Edits to a minibinder against a YbjN domain-containing protein

An aspartate set beside a nonpolar patch of alanine, leucine and isoleucine marks the site on the target, a YbjN domain-containing protein from Actinomycetes. Every structure and binding effect described here is a computational prediction, not a measurement.

Target sequence: MASWGDLAAYVNDTYDVISVQEDEIRILFNFEQFDEDDERTQVIILVREVLDNMHEWVQIASPIGLAANVDLRALLEEVGNSTIACGAAIMGEHVVLRHSLPLVDLDIHEFTDPLALLAGSADRLEETFFGGDAY

Starting binder sequence: KPKREMKFYQLKAKYVGMMTLPKLIRFLQDLEEYKKAVTENFLEKLKEASGEDREKIIKDYEELMKSNEEVYQKVWDEAQKRKAQQ

Computed backbone of the complex, before any changes:
């Protein structure tokens, strides 16, 4: 994988894409089979980032809840104790898990593993601190 | 969601080399809680199961417990290595 175009093609072929914009792809990440009528997913937002007008990166992000609705210290402590390959930030009104990767010479598992780790962490944190799967 | 959670733990275990000792200890605690929760659910399901459903429930449980033990051992070994170098 070497470019945003390469990543976008892979993502479209591999994941359940919700929307595509110029510098953003949204997917529903799914870990397991679901009951016929029940489906649990995690919203992942992939954002194209460009360093020095040359070097493409992807930010993998997932909103997990409203910042006003959570004990932020407790959440940040949990993130620090239990996650790898991601961190938490407030973006607008939401707490978001995010991680950024350069696209140059990126092996596919160097994208798919951080994506799955972030999605799994986001799902667990959302349930623990927000009691749901709104995202 | 015991199968999804075990997949997540197996993936996470690929990256134990990146974890601090507190994270490794927390991971061990998570694996212990997983084992307790899955075992409790398994015993509940056995009360209501018969025939082929019962055999599948047992087989699924045994596979999950084997996976849990394998991940636990990997995380444990890394934690011990870190303690020995303190």
């Amino acid at each position: 994988m070497a470019s945003w175009g390469d990543l976008a093609a892979y993502v479209n072929d591999t994941y359940d894409v919700i929307s595509v914009q110029e510098d953003e792809i949204r997917i529903l990440f799914n870990f397991e089979q679901f009951d016929e009528d029940d489906e649990r997913t995690q919203v992942i937002i992939l954002v194209r980032e460009v360093l020095d007008n040359m070097h493409e990166w992807v930010q993998i992000a997932s909103p997990i809840g409203l910042a006003a609705n959570v004990d932020l210290r407790a959440l940040l402590e949990e993130v620090g104790n239990s996650t790898i390959a991601c961190g938490a930030a407030i973006m607008g009104e939401h707490v978001v898990l995010r991680h950024s990767l350069p696209l140059v010479d990126l092996d596919i598992h160097e994208f798919t593993d951080p994506l799955a780790l972030l999605a799994g962490s986001a799902d667990r944190l959302e349930e623990t601190f927000f009691g749901g799967d709104a995202y | 969601k015991p199968k999804r959670e075990m997949k997540f733990y197996q993936l996470k275990a690929k990256y134990v080399g990146m974890m601090t000792l507190p994270k490794l200890i927390r991971f061990l605690q998570d694996l212990e809680e997983y084992k307790k929760a899955v075992t409790e659910n398994f015993l509940e399901k056995l009360k209501e199961a018969s025939g082929e459903d019962r055999e599948k429930i047992i087989k699924d449980y045994e596979e999950l417990m084997k996976s849990n033990e394998e991940v636990y051992q990997k995380v444990w070994d890394e934690a011990q290595k870190r303690k020995a170098q303190q």

The 86-residue binder lays its first helix across target Ile84, Asp113, Ala116 and Leu117, while its second helix reaches target Glu78, Asn81 and Arg124. Each design is made from the best one so far, the incumbent, and compared with it.

(1) E5D, Y9K and M19R are made together. In the first helix, Glu5 has no steady contact and Tyr9 leans on and hydrogen-bonds to target Arg124; Met19, in a loop, touches target Ile84. The design is predicted to be strongly affinity-reducing. No reliable pose emerges. New positive charges beside an arginine and an isoleucine may be responsible, but no edit is isolated.

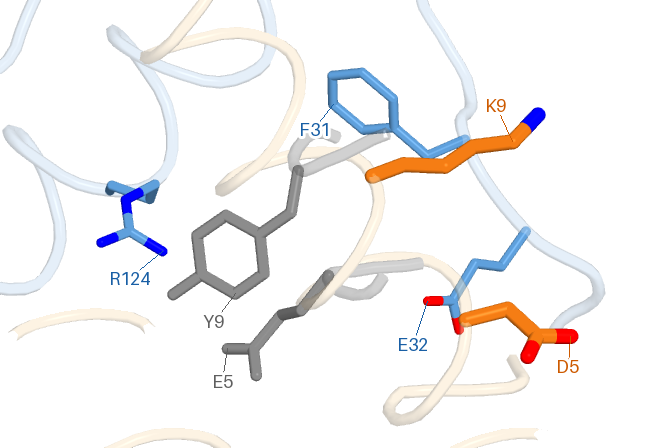
Y9K and E5D, overlaid on the earlier pose, near target Phe31, Glu32 and Arg124, with old side chains gray, new ones orange and target residues blue. Only one of the repeated predictions is pictured each time, with dashes for its possible hydrogen bonds; the discussion ignores those that don't recur across predictions.

(2) E44K reverses a second-helix charge that has no steady partner on the target. When it is applied, predicted binding should persist about unchanged. Lys44 also stays off the interface, which probably explains the indifference, and the edit is not kept.

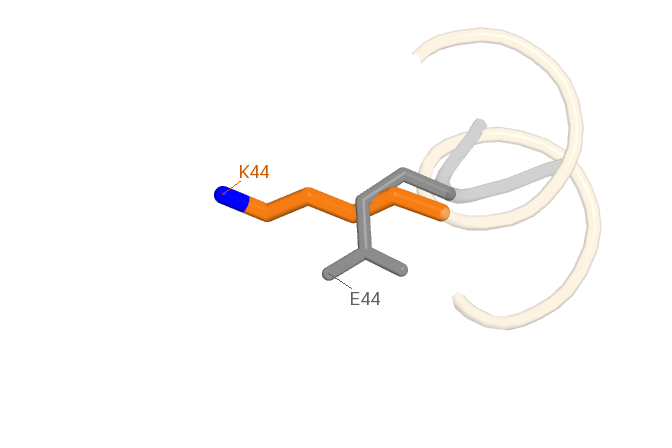
E44K, with no target residue near enough to draw.

(3) Y15L replaces a first-helix tyrosine that rests against target Ile84, Asp113 and Leu117 and hydrogen-bonds to the aspartate. Predicted affinity falls sharply, and the binder can no longer be placed with confidence. Leucine lacks both the ring's reach and its hydroxyl, which this version of the interface appears to need.

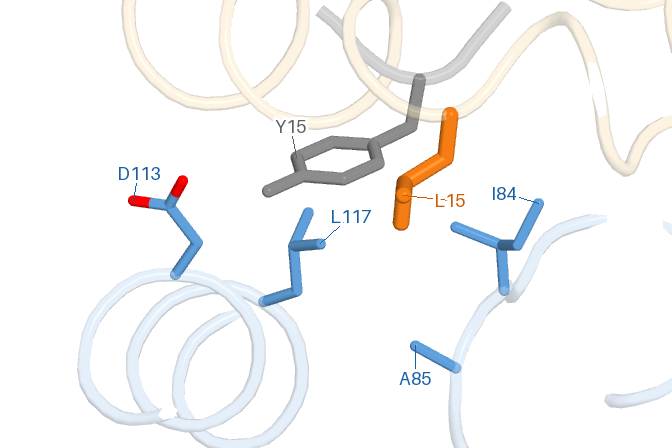
Y15L among target Ile84, Asp113 and Leu117.

(4) K12W replaces a first-helix lysine that hydrogen-bonds to the backbone of target Ser82. The prediction classes it as strongly affinity-reducing. No dependable pose remains; a bulky, rigid indole is probably a poor substitute for a flexible chain ending in an amine.

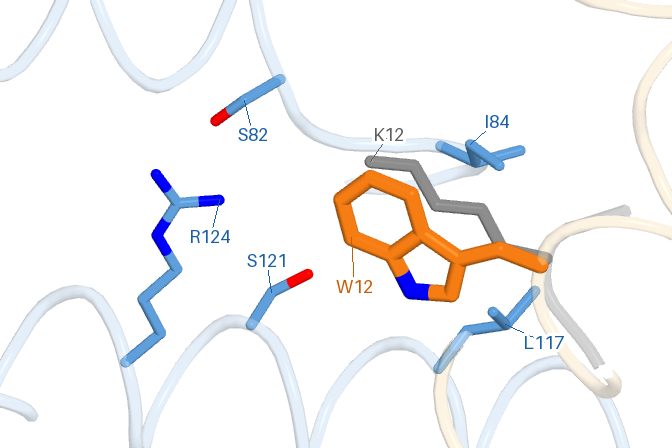
K12W near target Ser82, Ile84 and Leu117.

(5) F8E changes the first-helix ring lying against target Leu117, Gly120 and Arg124. When it is applied, binding is expected to weaken greatly. The bound arrangement becomes uncertain, plausibly because a carboxylate is costly to bury against leucine and glycine.

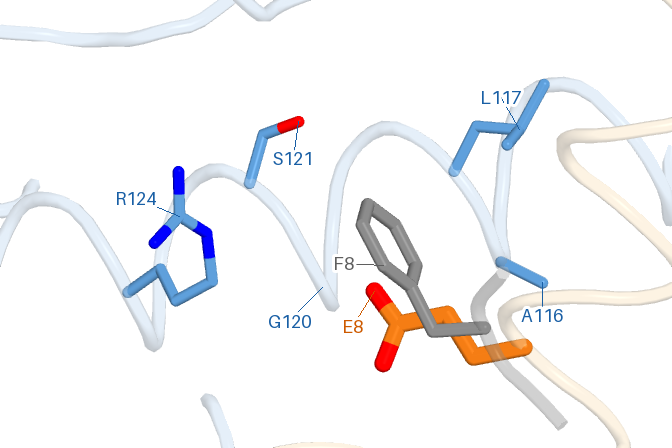
F8E facing target Leu117, Gly120 and Arg124.

(6) Y9M removes the ring and hydroxyl that engage target Arg124. With the binder so modified, computed affinity holds steady. Met9 makes no lasting contact, and the salt bridge from binder Asp30 to target Arg124 also disappears, suggesting that both links are dispensable. The starting design remains the incumbent.

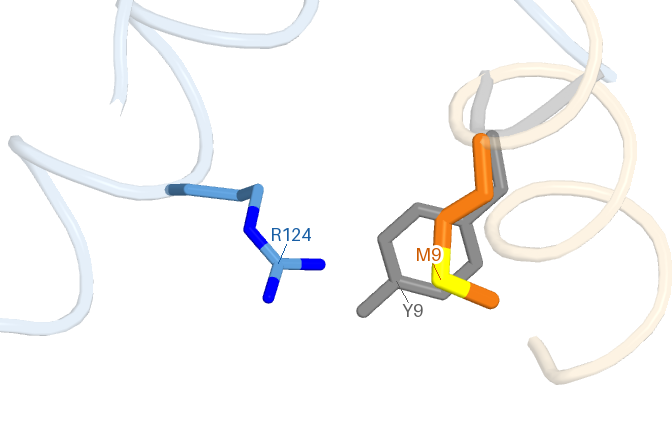
Y9M beside target Arg124.

(7) F8H, K23Q and Y72F are combined. Phe8 meets target Leu117, Gly120 and Arg124; second-helix Lys23 touches target Asn81 and hydrogen-bonds to the Thr83 backbone; third-helix Tyr72 has no steady contact. The set is predicted to be affinity-neutral and is not kept. His8 retains target Leu117 and Gly120, Gln23 bonds to the target Gly80 backbone, and Phe72 stays clear. Binder Arg26 gains target Asn81, while binder Tyr9 and Asp30 lose their polar links to target Arg124. Gains and losses may cancel.

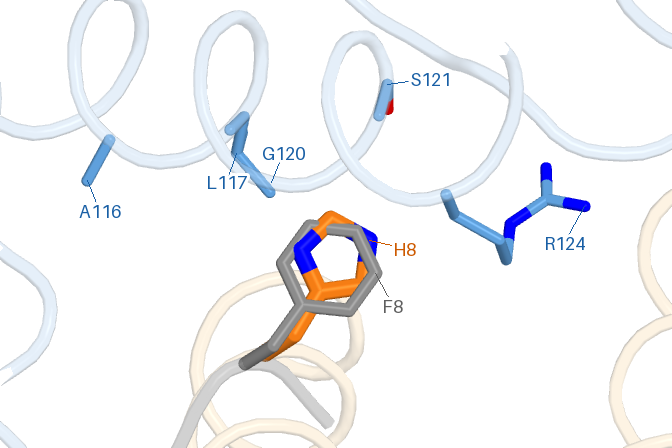
F8H facing target Leu117, Gly120 and Arg124.

(8) F8L, K23Q and Y34H alter the same two interface residues and a second-helix tyrosine without steady contact. When they are applied, binding is expected to strengthen greatly, and this design becomes the incumbent. Leu8 now meets target Phe34, while Gln23 touches target Asn81 and hydrogen-bonds to the backbone of Gly80 and Thr83. His34 of the binder has no steady partner. Binder Tyr9 and Asp30 again lose their polar links to target Arg124, binder Arg26 approaches that like charge, and binder Leu11 leaves target Ala116. The binder may sit better overall, but no single edit can be credited.

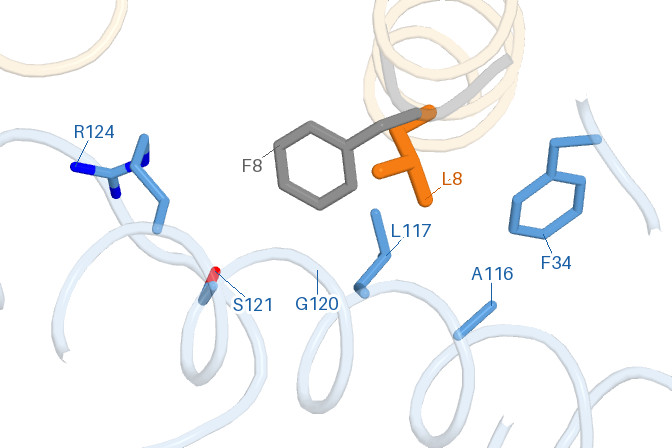
F8L among target Phe34, Ala116, Leu117 and Gly120.

(9) K12E reverses the charge of the lysine that bonds to the target Ser82 backbone and now also touches Ile84. Predicted affinity falls. Glu12 keeps the isoleucine contact but loses the hydrogen bond, probably because a carboxylate cannot donate to a backbone carbonyl.

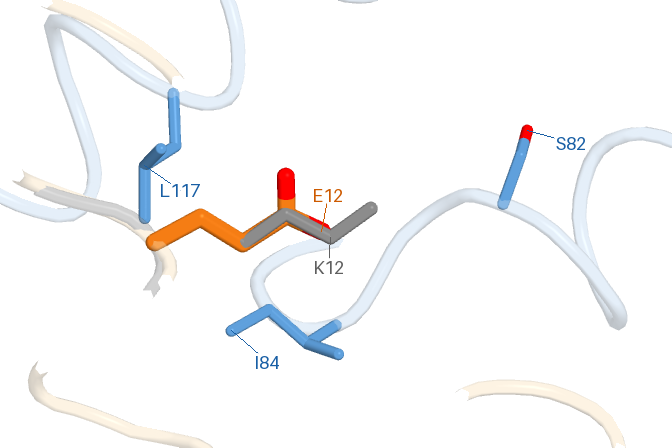
K12E near target Ser82, Ile84 and Leu117.

(10) K1S, Y15L and S67A come together. Terminal Lys1 touches target Asp38, Tyr15 holds target Ile84, Asp113 and Leu117, and third-helix Ser67 has no steady contact. The predicted classification is affinity-neutral, and the incumbent stays. Ser1 hydrogen-bonds to target Asp35 and touches Asp38, whereas Leu15 retains only target Ile84. Binder Leu8 and Leu11 lose target Phe34 and Asp113, respectively. The contrast with design 3 may reflect the changed incumbent or the accompanying edits; the contacts do not settle which.

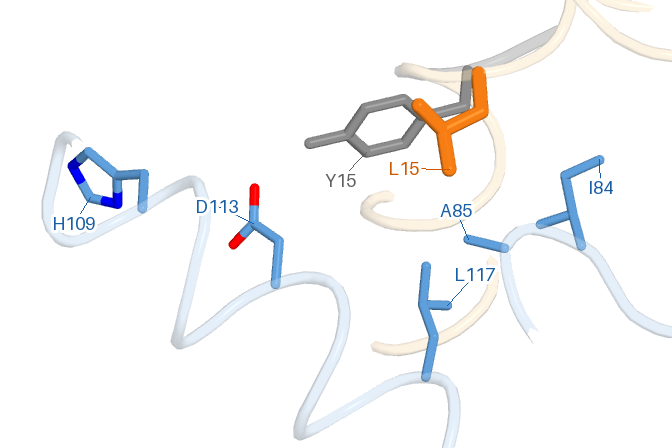
Y15L near target Ile84, His109, Asp113 and Leu117.

(11) L8Q puts an amide in place of the leucine touching target Phe34. When it is applied, modelled binding should weaken. Gln8 still reaches that ring, and binder Leu11 regains target Ala116, so the likely cost is placing a polar group in nonpolar surroundings.

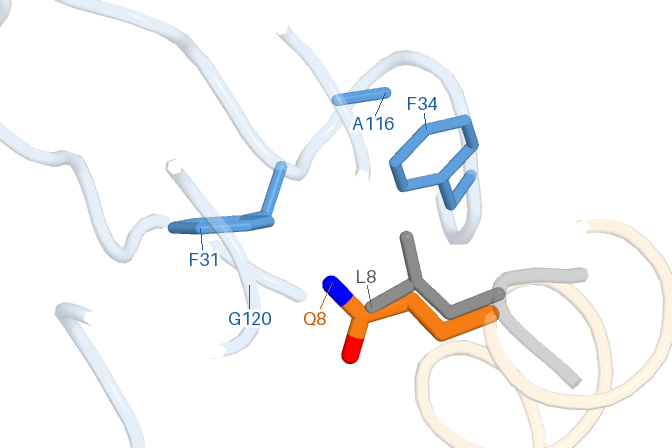
L8Q near target Phe31, Phe34 and Ala116.

(12) K1S alone shortens the terminal residue that touches target Asp38. Predicted affinity holds steady, and the edit is not kept. Ser1 hydrogen-bonds to target Asp35 and Asp38, but such bonds at a chain end may gain little over bonds to water.

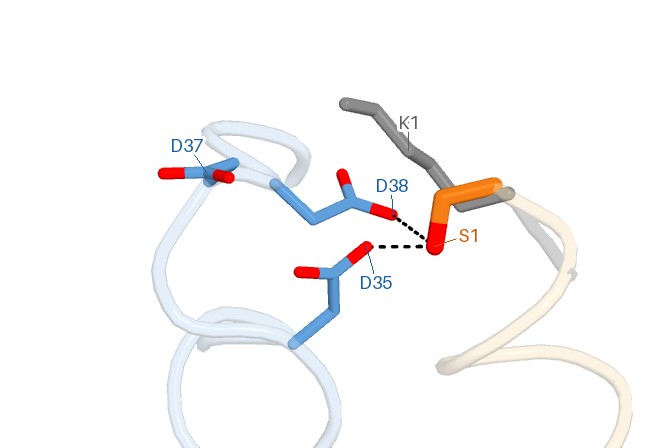
K1S beside target Asp35, Asp37 and Asp38.

(13) K1R, L11M and Q23H are combined. Lys1 touches target Asp38, first-helix Leu11 meets target Asp113 and Leu117, and Gln23 engages target Gly80, Asn81 and Thr83. The design is computed to be affinity-neutral and is set aside. Arg1 forms a salt bridge with target Glu127 but lies against like-charged Arg40. Met11 adds target Ala116, and His23 trades backbone hydrogen bonds for contact along target Asn81 to Ile84. These changes may offset one another.

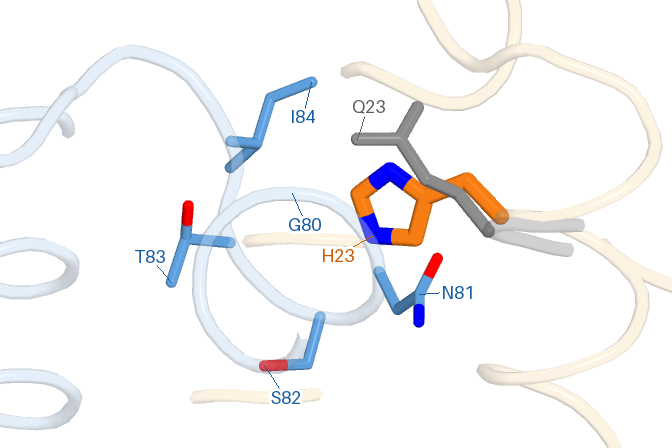
Q23H alongside target Gly80 through Ile84.

(14) L11I moves the branch point of the side chain against target Asp113 and Leu117. When it is applied, binding is predicted to strengthen, making this design the incumbent. Ile11 keeps the same partners, and binder Arg4 gains contact with target Arg40. A closer fit is possible, though the contacts do not clearly explain the gain.

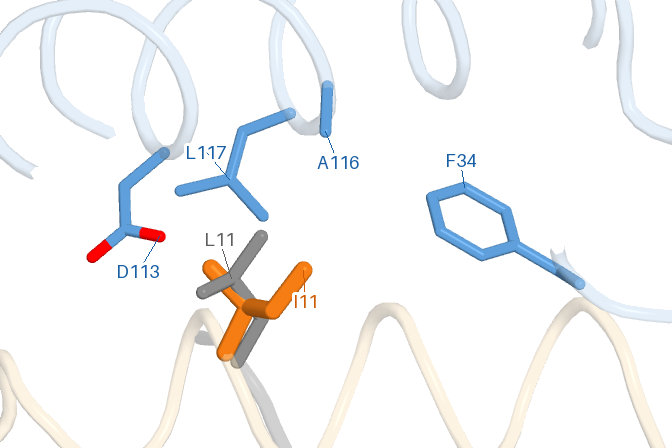
L11I among target Phe34, Asp113, Ala116 and Leu117.

(15) P22Q replaces a second-helix proline with no steady contact. Through this edit, predicted affinity holds about level. Gln22 touches and hydrogen-bonds to target Asn81, perhaps only replacing bonds to water, and is not carried forward.

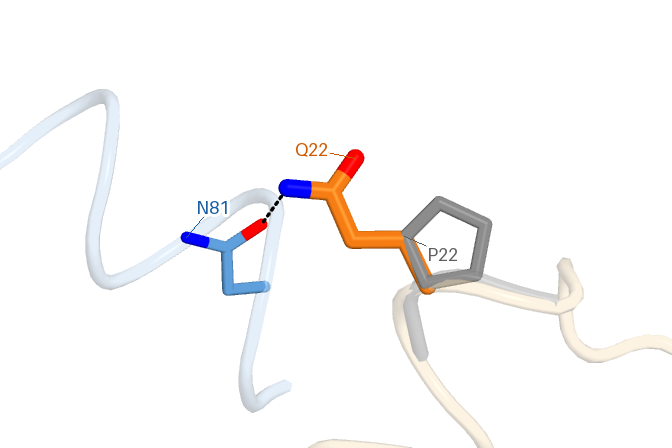
P22Q beside target Asn81.

(16) K1S is tried on the current incumbent, whose Lys1 still touches target Asp38. The prediction is again affinity-neutral, and the lysine stays. Ser1 hydrogen-bonds to target Asp35, supporting the inference that this terminal bond adds little.

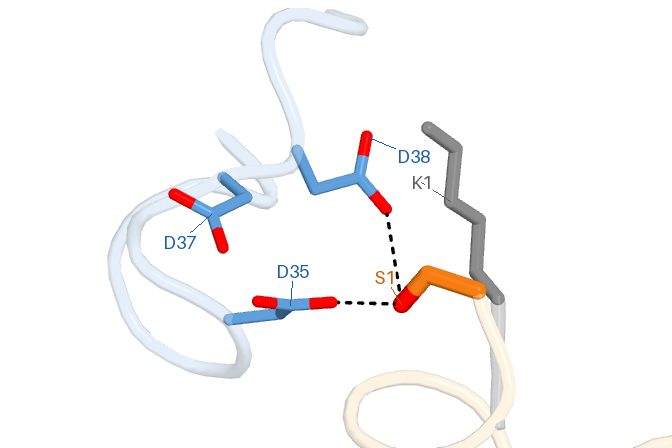
K1S near target Asp35, Asp37 and Asp38.

(17) P22Q, E44K and Q85E change two second-helix residues and one in the third helix, none with a steady contact. When they are applied, computed binding should remain much the same. Only Gln22 reaches the target, again bonding to Asn81 to little apparent effect, and none is kept.

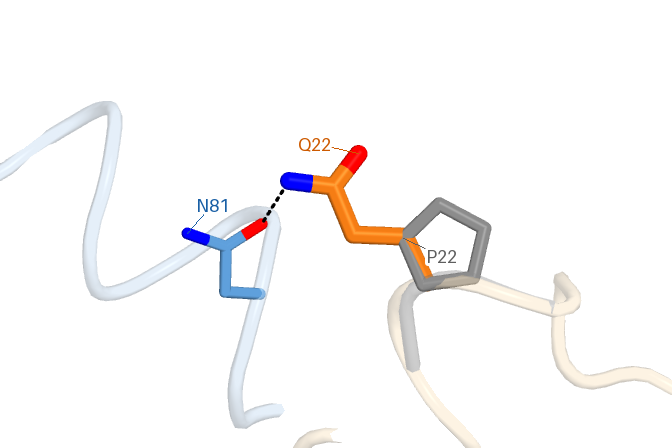
P22Q next to target Asn81.

(18) R4Y replaces a first-helix arginine that lies against target Phe31, Phe34 and like-charged Arg40 and forms salt bridges with target Asp38 and Asp123. Predicted affinity falls. Tyr4 touches both rings, Asp38 and Arg40 of the target and hydrogen-bonds to its Arg40 and Asp123. These contacts apparently fail to repay the lost salt bridges, even with the repulsion removed.

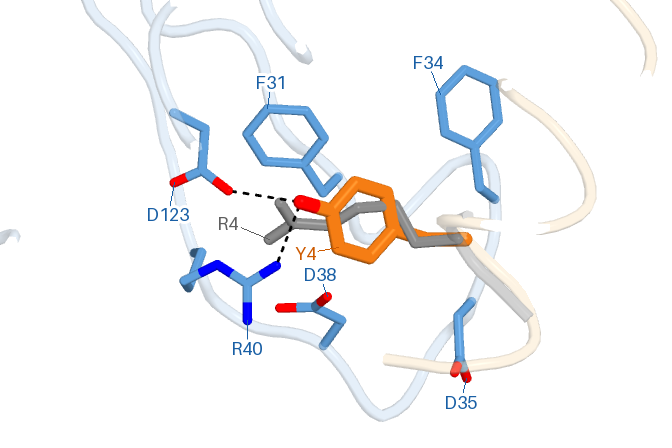
R4Y among target Phe31, Phe34, Asp38, Arg40 and Asp123.

The best overall is design 14, which carries F8L, L11I, K23Q and Y34H. It has a confidently modelled interface and is predicted to bind far better than the start.

Final binder sequence: KPKREMKLYQIKAKYVGMMTLPQLIRFLQDLEEHKKAVTENFLEKLKEASGEDREKIIKDYEELMKSNEEVYQKVWDEAQKRKAQQ

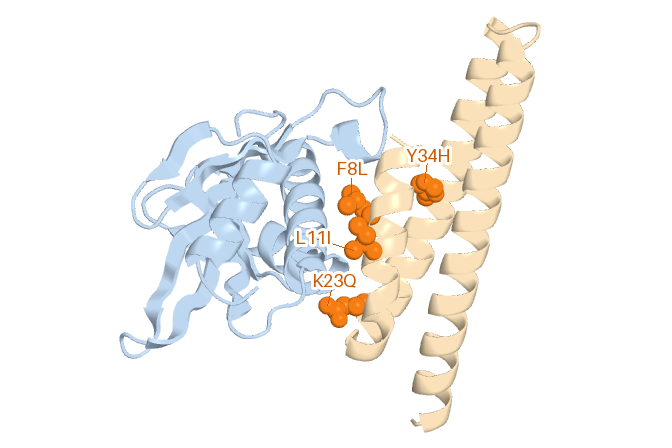
The final complex, with the target pale blue, the binder pale orange and side chains that differ from the start as orange spheres.

The predictions favor a first helix with a nonpolar center: leucine at binder position 8 against target Phe34 and Ala116, and isoleucine at 11 against target Asp113 and Leu117. Around it they favor arginine at 4, bridging target Asp38 and Asp123, and lysine at 12, donating to the target Ser82 backbone. Tyrosine at 15, spanning target Ile84 and Asp113, is the safer choice, although leucine is tolerated in one combination.

Glutamine at binder position 23 suits the target backbone at Gly80 and Thr83, but its contribution is never isolated. Nor are those of binder Lys14, Met19 and Arg26, which meet target Asp113, Ile84 and Glu78, respectively. The predictions disfavor glutamate or glutamine at binder position 8, tryptophan or glutamate at 12, and tyrosine at 4, and they give little reward for extra hydrogen bonds from positions 1 and 22.